# Predicted determinants of minibinder binding to a halobacterial DUF3006 family protein

The target is a DUF3006 family protein from Halobacteria; the sequence shown may be one domain of it.

Target sequence: MPETYTAVLDRFEESTAVLLLEQDGEQVEEMNVARDMLPRAGRHQDAIFELEISDETVSLRYREQDTEQRRTDAQSRFDRLSTELPDERSGTE

The site joins two surfaces. One is a helix running from Arg70 to Ser82, with a greasy face at Ala74, Phe78 and Leu81, which leads into a loop from Leu85 to Ser90. The other is a set of strands and loops rich in acidic residues, among them Asp10, Glu22 and Asp46.

The binder is an 88-residue helical minibinder.

Starting design: SYLALAAAGAMLSPFEFQEGISEWMEENPIEDPELLKILKAARKTYRRFVRTGEEKDFKELYELLRQAGERNPELRPFYEAFVAHMRQ

This is the structural model for those sequences.
């Protein structure tokens, strides 16, 4: 049975891409892959991939919709919190 | 650079803040060890906020950016862009 992870591109170190593996909403491992193993559209910080590991293969599929959804969700929560939190610089007045 | 965009008054997304902090740290030797701790914590907190969306991570990020701008005025545009977002 293949193991599946959500992988998030954290950074490039020269020809190496560093992926952060997530399972059940938590970061569980770090994995290095060759930069060229990544689809060109996913060669940017925070790109999301589906990682499948089996006995014979390792595959990465760029998840453009998931990448955009996480960006949109994060932006929406950022905007909501910005509106709902008091301006603490204003003091008690 | 994202710092330059923030200084020009551009709104930055959470991803653009993360990338901007990383860009600045890569380009600038940090001689203040406390500033280095603050910036590393800010990067970690941004990544956690993007994953979780939790209010406590947002508040922590706000405070970390405030502290960074106090220690190094070159970083104040990141904090001011974050605050401008809150005033929308």
């Amino acid at each position: 049975m293949p193991e599946t992870y959500t992988a998030v591109l954290d950074r490039f170190e020269e020809s190496t891409a560093v992926l952060l593996l997530e399972q059940d909403g938590e970061q569980v491992e770090e994995m290095n892959v060759a930069r060229d193993m990544l689809p060109r559209a996913g060669r940017h910080q925070d790109a999301i991939f589906e990682l499948e590991i089996s006995d014979e293969t390792v595959s990465l599929r760029y998840r453009e919709q998931d990448t955009e959804q996480r960006r949109t969700d994060a932006q929406s929560r950022f905007d909501r919190l910005s509106t709902e939190l008091p301006d603490e610089r204003s003091g008690t007045e | 650079s994202y710092l330059a965009l923030a200084a020009a008054g551009a709104m930055l997304s959470p991803f653009e803040f993360q990338e901007g902090i990383s860009e600045w740290m890569e380009e600038n030797p940090i001689e203040d060890p406390e500033l280095l701790k603050i910036l590393k914590a800010a990067r970690k907190t941004y990544r956690r906020f993007v994953r979780t969306g939790e209010e406590k991570d947002f508040k922590e990020l706000y405070e970390l950016l405030r502290q960074a701008g106090e220690r190094n005025p070159e970083l104040r545009p990141f904090y001011e862009a974050f605050v401008a977002h809150m005033r929308q």

In the starting model, the binder's Phe49, Phe58 and Phe82 cover the target's Phe78, while its Arg47 forms salt bridges with the target's Asp10 and Asp46. Every structure and every outcome below is computed from modelled interfaces, not measured. Each variant is compared with the best design so far.

## 1. Glycine in place of Pro14, tryptophan in place of Gly53

When glycine replaces Pro14 and tryptophan replaces Gly53, the predicted complex with the target is weaker. Both swaps are dropped. Pro14, on the binder's second helix, rests against the target's Gln75 and Phe78. Gly53, in the loop between helices 3 and 4, only grazes the target's Arg77 and Leu81. The model places neither new residue reliably. Glycine has no side chain to replace proline's contact, but the two swaps came together, so neither can be blamed alone.

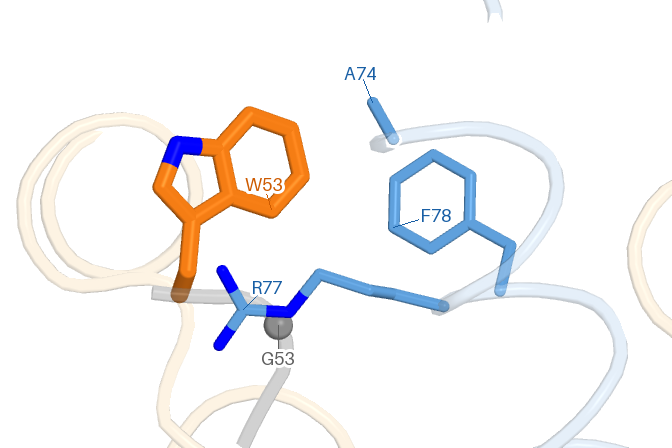
Close-up of tryptophan in place of the binder's Gly53, with the old side chain gray, the new one orange and the target's Ala74, Arg77 and Phe78 blue. Only one of the repeated predictions is pictured each time, with dashes for its possible hydrogen bonds; only those that persist from model to model count as bonds in the text.

## 2. Valine in place of Phe58

Valine in place of Phe58 is probably indistinguishable from the best design so far, which stays unchanged. Phe58, on helix 4, lies over the target's Phe78, Leu81, Ser82 and Leu85. Valine keeps only Phe78 and Leu81, while the binder's Gln18 gains a contact with the target's Gln45. The smaller side chain is still hydrophobic, which may be enough to hold the greasy part of this patch.

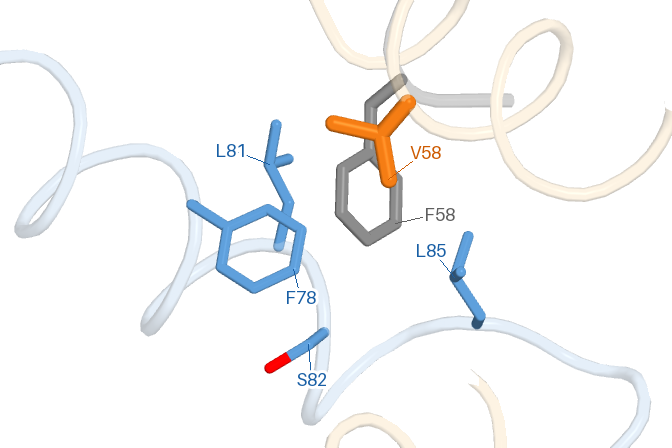
Close-up of valine in place of the binder's Phe58, with the target's Phe78, Leu81, Ser82 and Leu85.

## 3. Valine in place of Phe49

With valine in place of Phe49, the binder is predicted to bind the target worse, and the swap is not kept. Phe49, on helix 3, covers the target's Arg77, Phe78 and Leu81. The model gives valine no dependable position there. A likely reason is lost size: valine offers much less surface than a phenyl ring to cover these three residues.

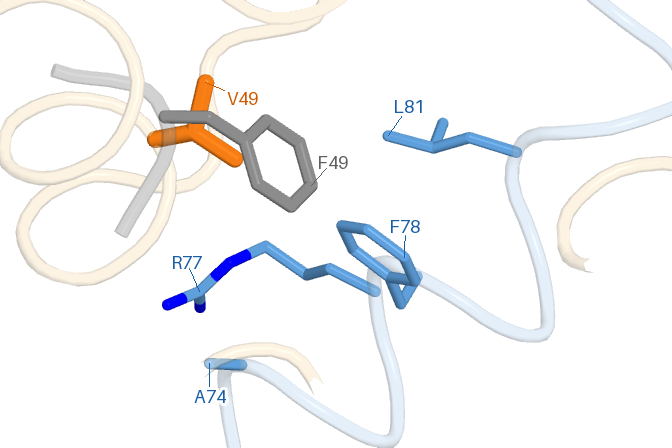
Close-up of valine in place of the binder's Phe49, with the target's Ala74, Arg77, Phe78 and Leu81.

## 4. Methionine in place of Arg51

When methionine replaces Arg51, the predicted complex is no different, and the best design so far stands. Arg51, on helix 3, lies against the target's Glu22, and its side chain hydrogen-bonds to the backbone of the target's Gly25. Methionine gives up that bond and the positive charge but touches the target's Glu22, Gly25, Glu26 and Arg70. The wider contact may offset the lost polar interaction.

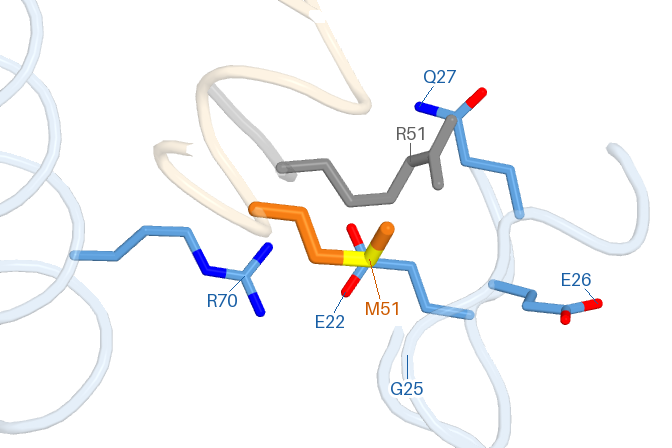
Close-up of methionine in place of the binder's Arg51, with the target's Glu22, Gly25, Glu26, Gln27 and Arg70.

## 5. Leucine in place of Met86

Leucine in place of Met86 is probably indistinguishable from the best design so far, and it is not carried forward. Met86, on helix 5, contacts the target's Ser82 and Leu85. The model does not settle where leucine goes, so the contacts cannot explain the result. The two side chains are, however, similar in size and both hydrophobic.

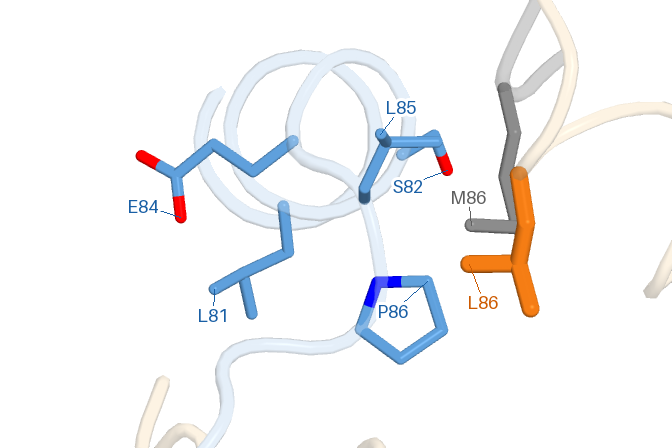
Close-up of leucine in place of the binder's Met86, with the target's Leu81, Ser82, Glu84, Leu85 and Pro86.

## 6. Arginine in place of Lys59

With arginine in place of Lys59, the binder is predicted to bind the target equally well, so the original lysine stays. Lys59, on helix 4, lies along the target's Leu85. Arginine forms a salt bridge with the target's Glu88 instead, and the Leu85 contact is no longer seen. The swap keeps the positive charge and trades one modest contact for another, which may be why little changes.

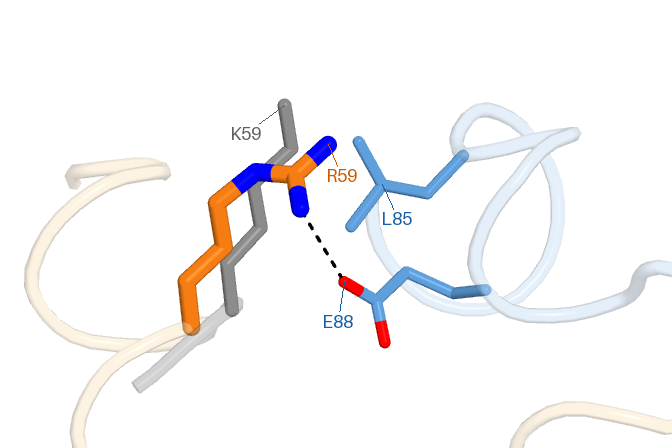
Close-up of arginine in place of the binder's Lys59, with the target's Leu85 and Glu88.

## 7. Tyrosine in place of Phe58

When tyrosine replaces Phe58, the predicted complex is tighter, and this variant becomes the best design so far. The new ring still covers the target's Phe78, Leu81 and Leu85, though its contact with Ser82 is gone. The binder's His85 now touches Ser82 instead. These contacts explain the gain only in part. Tyrosine keeps the aromatic surface and adds a hydroxyl, which may suit a greasy patch with a polar edge.

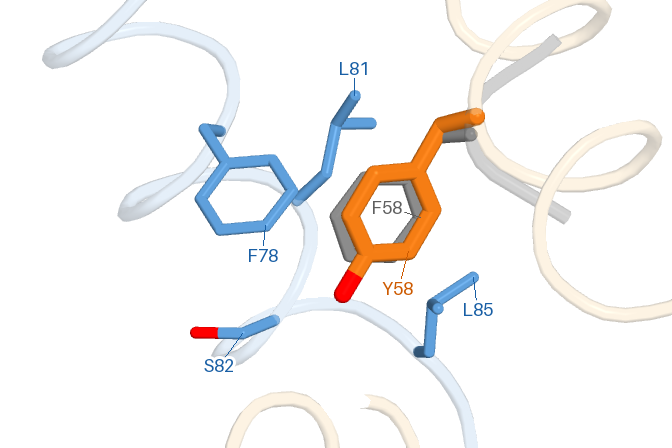
Close-up of tyrosine in place of the binder's Phe58, with the target's Phe78, Leu81, Ser82 and Leu85.

## 8. Arginine in place of Phe15

Arginine in place of Phe15 is probably much looser than the best design so far, and is rejected. Phe15, on helix 2, lies against the target's Asp46, Arg71 and Ala74. The model finds no trustworthy position for arginine. The swap removes an aromatic ring and brings a positive charge towards the target's Arg71, a likely source of repulsion that nearby Asp46 evidently does not make up for in the prediction.

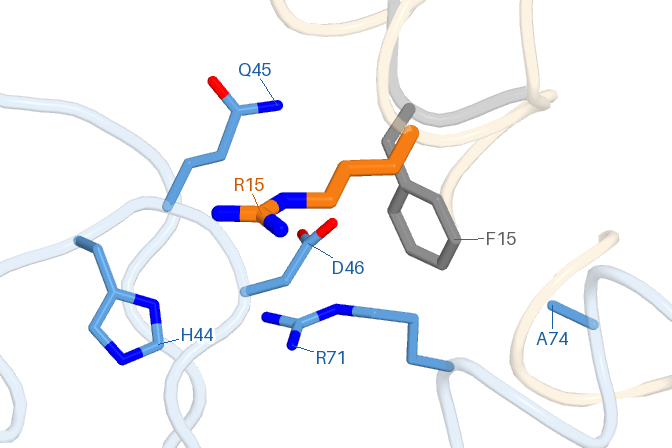
Close-up of arginine in place of the binder's Phe15, with the target's His44, Gln45, Asp46, Arg71 and Ala74.

## 9. Arginine in place of Tyr58

With arginine in place of Tyr58, the binder is predicted to bind the target far worse, so tyrosine stays. Tyr58 covers the target's Phe78, Leu81 and Leu85, and arginine has no reliable modelled position among them. The probable cause is the cost of burying a charge against hydrophobic side chains, with no acidic partner among the residues that Tyr58 touches.

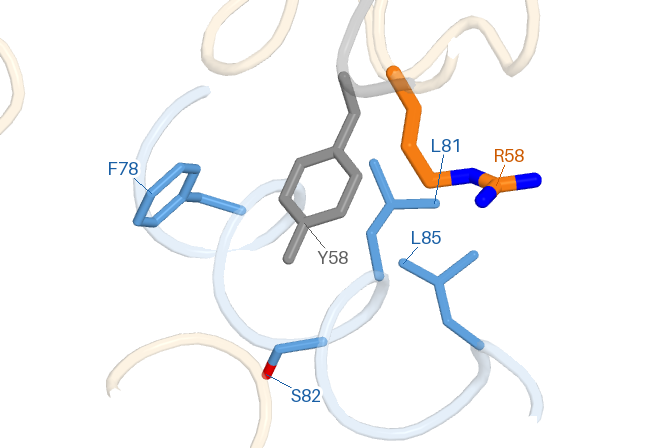
Close-up of arginine in place of the binder's Tyr58, laid onto the earlier design's pose, with the target's Phe78, Leu81, Ser82 and Leu85.

## 10. Isoleucine in place of Phe15

When isoleucine replaces Phe15, the predicted complex is weaker, and the swap is dropped. Phe15 still contacts the target's Asp46, Arg71 and Ala74 in the best design so far, whereas isoleucine cannot be placed with confidence. Isoleucine is hydrophobic but lacks a flat aromatic ring, which may be what serves best beside the charged Arg71.

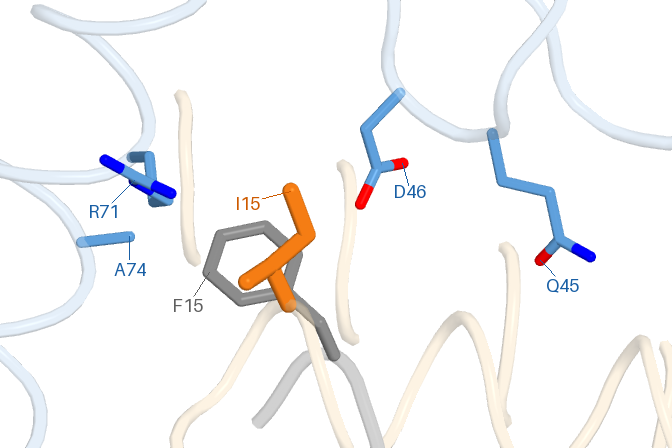
Close-up of isoleucine in place of the binder's Phe15, with the target's Gln45, Asp46, Arg71 and Ala74.

## 11. Leucine in place of Pro14

Leucine in place of Pro14 is probably tighter than the best design so far, and it is carried forward. Pro14 touches only the target's Phe78 in this design. Leucine reaches both Ala74 and Phe78, and its backbone hydrogen-bonds to the target's Gln75. Elsewhere, the binder's Tyr58 gains a hydrogen bond to the target's Ser82, while His85 loses its links to Asp79 and Ser82. Leucine's larger hydrophobic side chain probably fills this spot better.

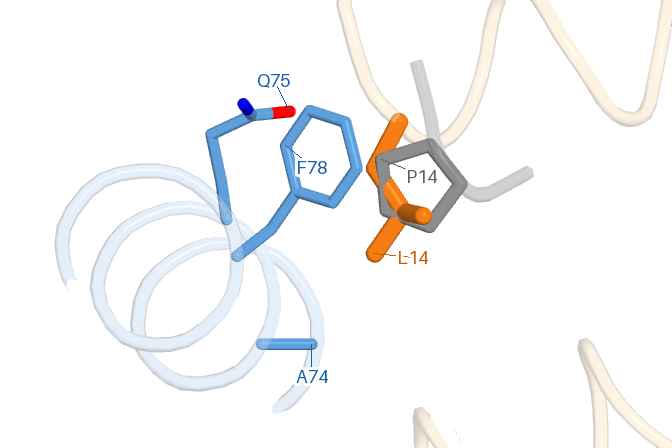
Close-up of leucine in place of the binder's Pro14, with the target's Ala74, Gln75 and Phe78.

## 12. Lysine in place of Arg51, histidine in place of Tyr58

With lysine in place of Arg51 and histidine in place of Tyr58, the binder is predicted to bind the target far worse. Neither swap is kept. Arg51 contacts the target's Glu22 and Glu26 and bonds to the backbone of Gly25. Tyr58 covers Phe78, Leu81, Ser82 and Leu85. Both replacements lack a dependable modelled position. Histidine is smaller and more polar than tyrosine, a plausible handicap on a greasy patch, but the pair cannot be separated.

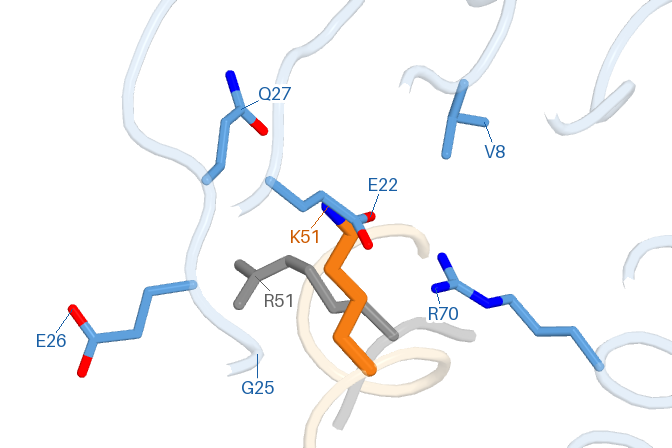
Close-up of lysine in place of the binder's Arg51, laid onto the earlier design's pose, with the target's Val8, Glu22, Gly25, Glu26, Gln27 and Arg70.

## 13. Phenylalanine in place of Tyr46

When phenylalanine replaces Tyr46, the predicted complex is no different, and tyrosine is retained. Tyr46, on helix 3, hydrogen-bonds to the target's Asp46. Phenylalanine has no hydroxyl to do this and makes no steady contact with the target. That single bond therefore seems to contribute little, perhaps because the binder's Arg47 also engages Asp46.

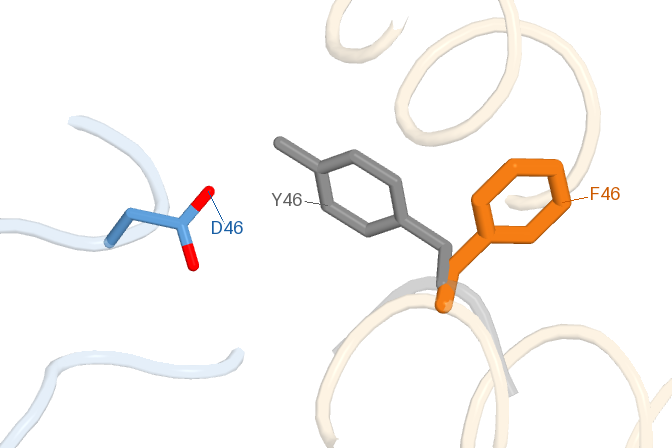
Close-up of phenylalanine in place of the binder's Tyr46, with the target's Asp46.

## 14. Phenylalanine in place of Leu14

Phenylalanine in place of Leu14 is probably looser than the best design so far, and leucine stays. The local contacts look the same: both side chains touch the target's Ala74 and Phe78, and both backbones bond to Gln75. The differences lie elsewhere. The binder's Arg47 loses its salt bridge with the target's Asp46 and its bond to the backbone of Asp10. The bulkier ring may disturb how the neighbouring helix sits.

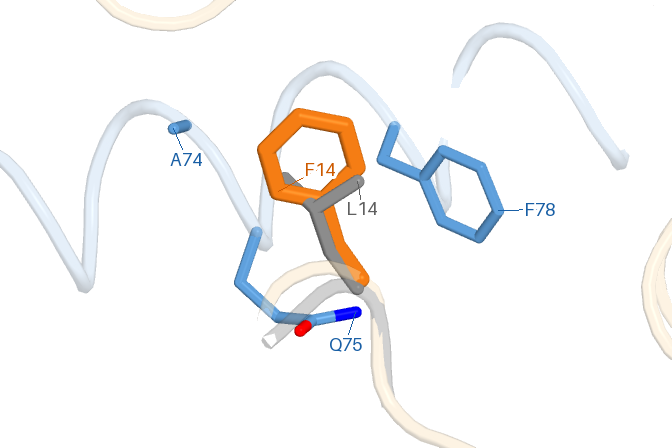
Close-up of phenylalanine in place of the binder's Leu14, with the target's Ala74, Gln75 and Phe78.

## 15. Tryptophan in place of Arg51

With tryptophan in place of Arg51, the binder is predicted to bind the target equally well, and the best design so far is unchanged. Tryptophan touches the target's Glu22, Gly25 and Arg70 and keeps a side-chain hydrogen bond to the backbone of Gly25. It gives up the contact with Glu26, and the binder's Arg47 loses its bond to the backbone of Asp10. Broad contact again appears to stand in for arginine's charge.

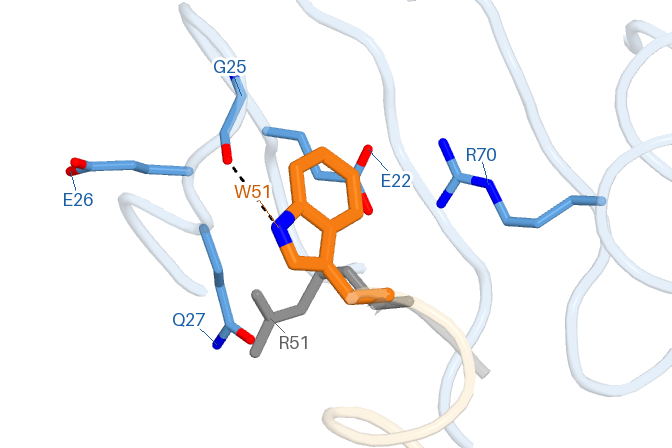
Close-up of tryptophan in place of the binder's Arg51, with the target's Glu22, Gly25, Glu26, Gln27 and Arg70.

## 16. Tyrosine in place of Phe15

When tyrosine replaces Phe15, the predicted complex is tighter, and the swap is carried forward. Phe15 contacts only the target's Arg71 in the design being changed. Tyrosine touches Gln45, Asp46 and Arg71, and also hydrogen-bonds to Arg71. The binder's Ser22 gains a hydrogen bond to Gln45 as well. An aromatic ring with a polar hydroxyl probably suits these polar and charged neighbours better than a plain phenyl ring.

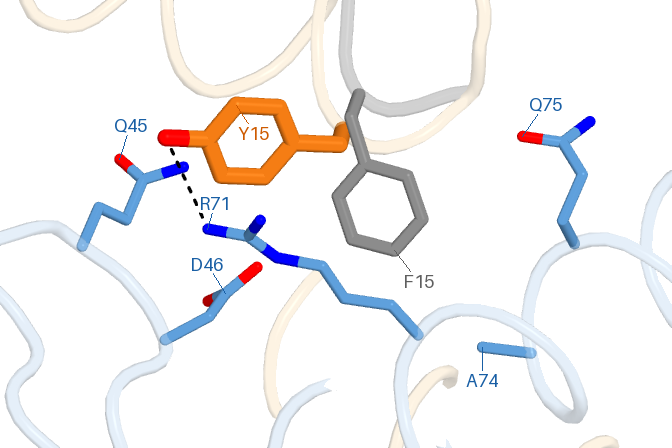
Close-up of tyrosine in place of the binder's Phe15, with the target's Gln45, Asp46, Arg71, Ala74 and Gln75.

## 17. Methionine in place of Val50, lysine in place of Val83

Methionine in place of Val50 together with lysine in place of Val83 is probably tighter than the best design so far, and both swaps are carried forward. Val50, on helix 3, contacts the target's Arg70 and Ala74; the longer methionine adds Arg71. Val83, on helix 5, scarcely meets the target's Arg89, whereas lysine lies against Arg89 and Ser90. Greater reach may help at both positions, but lysine also brings like charge near Arg89, and the gain cannot be divided between them.

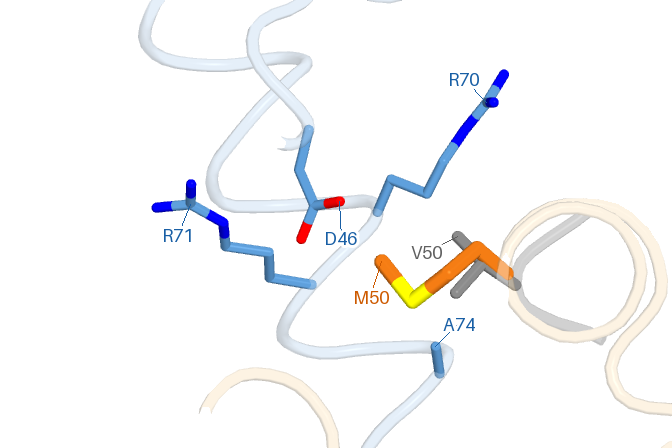
Close-up of methionine in place of the binder's Val50, with the target's Asp46, Arg70, Arg71 and Ala74.

## 18. Tyrosine in place of Leu14

With tyrosine in place of Leu14, the binder is predicted to bind the target far worse, and leucine stays. Tyrosine itself keeps leucine's contacts and adds one with the target's Gln75. The losses are nearby: the binder's Tyr15 no longer touches the target's Gln45 and Asp46, and Arg43 leaves Asp10. As with phenylalanine here, a large ring may push neighbouring residues out of place.

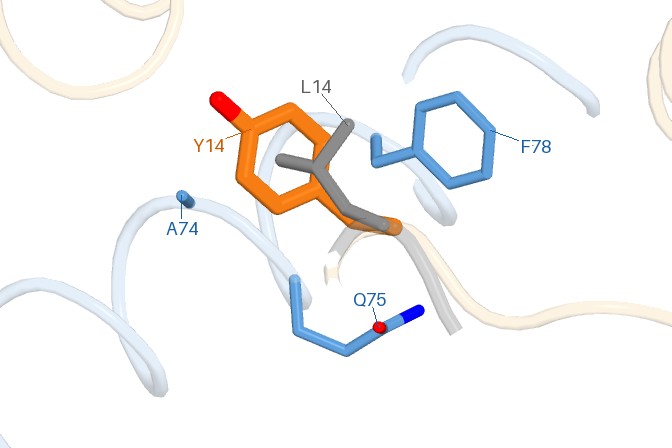
Close-up of tyrosine in place of the binder's Leu14, with the target's Ala74, Gln75 and Phe78.

## 19. Glutamate in place of Gly53

When glutamate replaces Gly53, the predicted complex is much weaker, and the swap is rejected. Gly53's backbone hydrogen-bonds to the target's Arg77, and that bond survives. Glutamate, however, sits close to the target's Asp73, and the binder's Tyr15 and Gln18 lose contact with Gln45 while Arg43 loses Asp10. Repulsion between the two negative charges is a likely contributor.

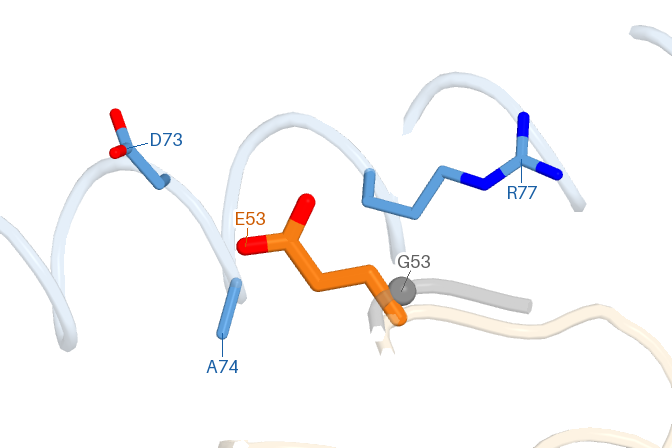
Close-up of glutamate in place of the binder's Gly53, with the target's Asp73, Ala74 and Arg77.

## The best design overall

The best design overall is the one reached with methionine at position 50 and lysine at 83. It also carries leucine at 14, tyrosine at 15 and tyrosine at 58, and it is predicted to bind far better than the starting design.

Final design: SYLALAAAGAMLSLYEFQEGISEWMEENPIEDPELLKILKAARKTYRRFMRTGEEKDYKELYELLRQAGERNPELRPFYEAFKAHMRQ

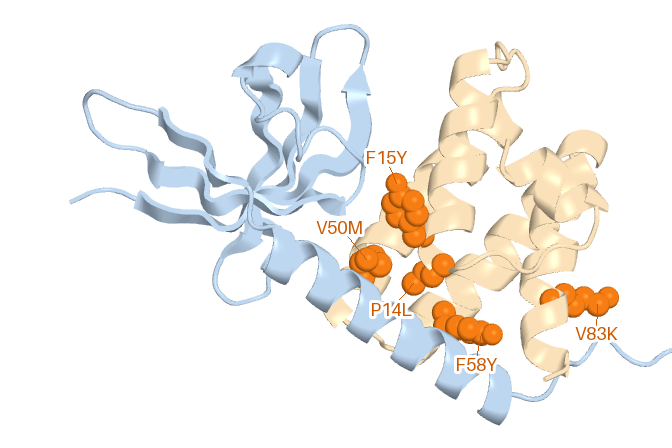
The whole final complex, with the target pale blue, the binder pale orange and the side chains that differ from the start shown as orange spheres.

## What this target wants from a binder

The predictions favor a binder that covers the greasy helix face around the target's Phe78 and also meets the acidic strands. At binder position 14, they favor leucine: phenylalanine and tyrosine keep the local contacts but cost contacts nearby. Position 15 wants an aromatic side chain, best with a hydroxyl; isoleucine fares worse and arginine far worse. Position 49 favors phenylalanine over valine, the only alternative tried.

Position 58 needs a side chain that suits a hydrophobic patch. Tyrosine is favored, valine matches phenylalanine, and arginine is strongly disfavored; histidine was tried only alongside another swap. In the final model, the binder's Arg43 and Arg47 meet the target's acidic Asp10, and Arg47 also meets Asp46. Neither arginine was varied, so their value is inferred from contacts alone.

Other positions are more forgiving. Position 51 accepts arginine, methionine or tryptophan with little predicted change, and single conservative swaps at 46, 59 and 86 also matter little. Methionine at 50 and lysine at 83 look favorable as a pair, with their separate effects unknown. At position 53, glycine is the safe choice: glutamate, close to the target's Asp73, is strongly disfavored, and tryptophan was tried only alongside a change at 14.

Above all, the predictions advise against placing charge on the greasy patch, positive charge at position 15 beside the target's Arg71, or bulky rings at position 14.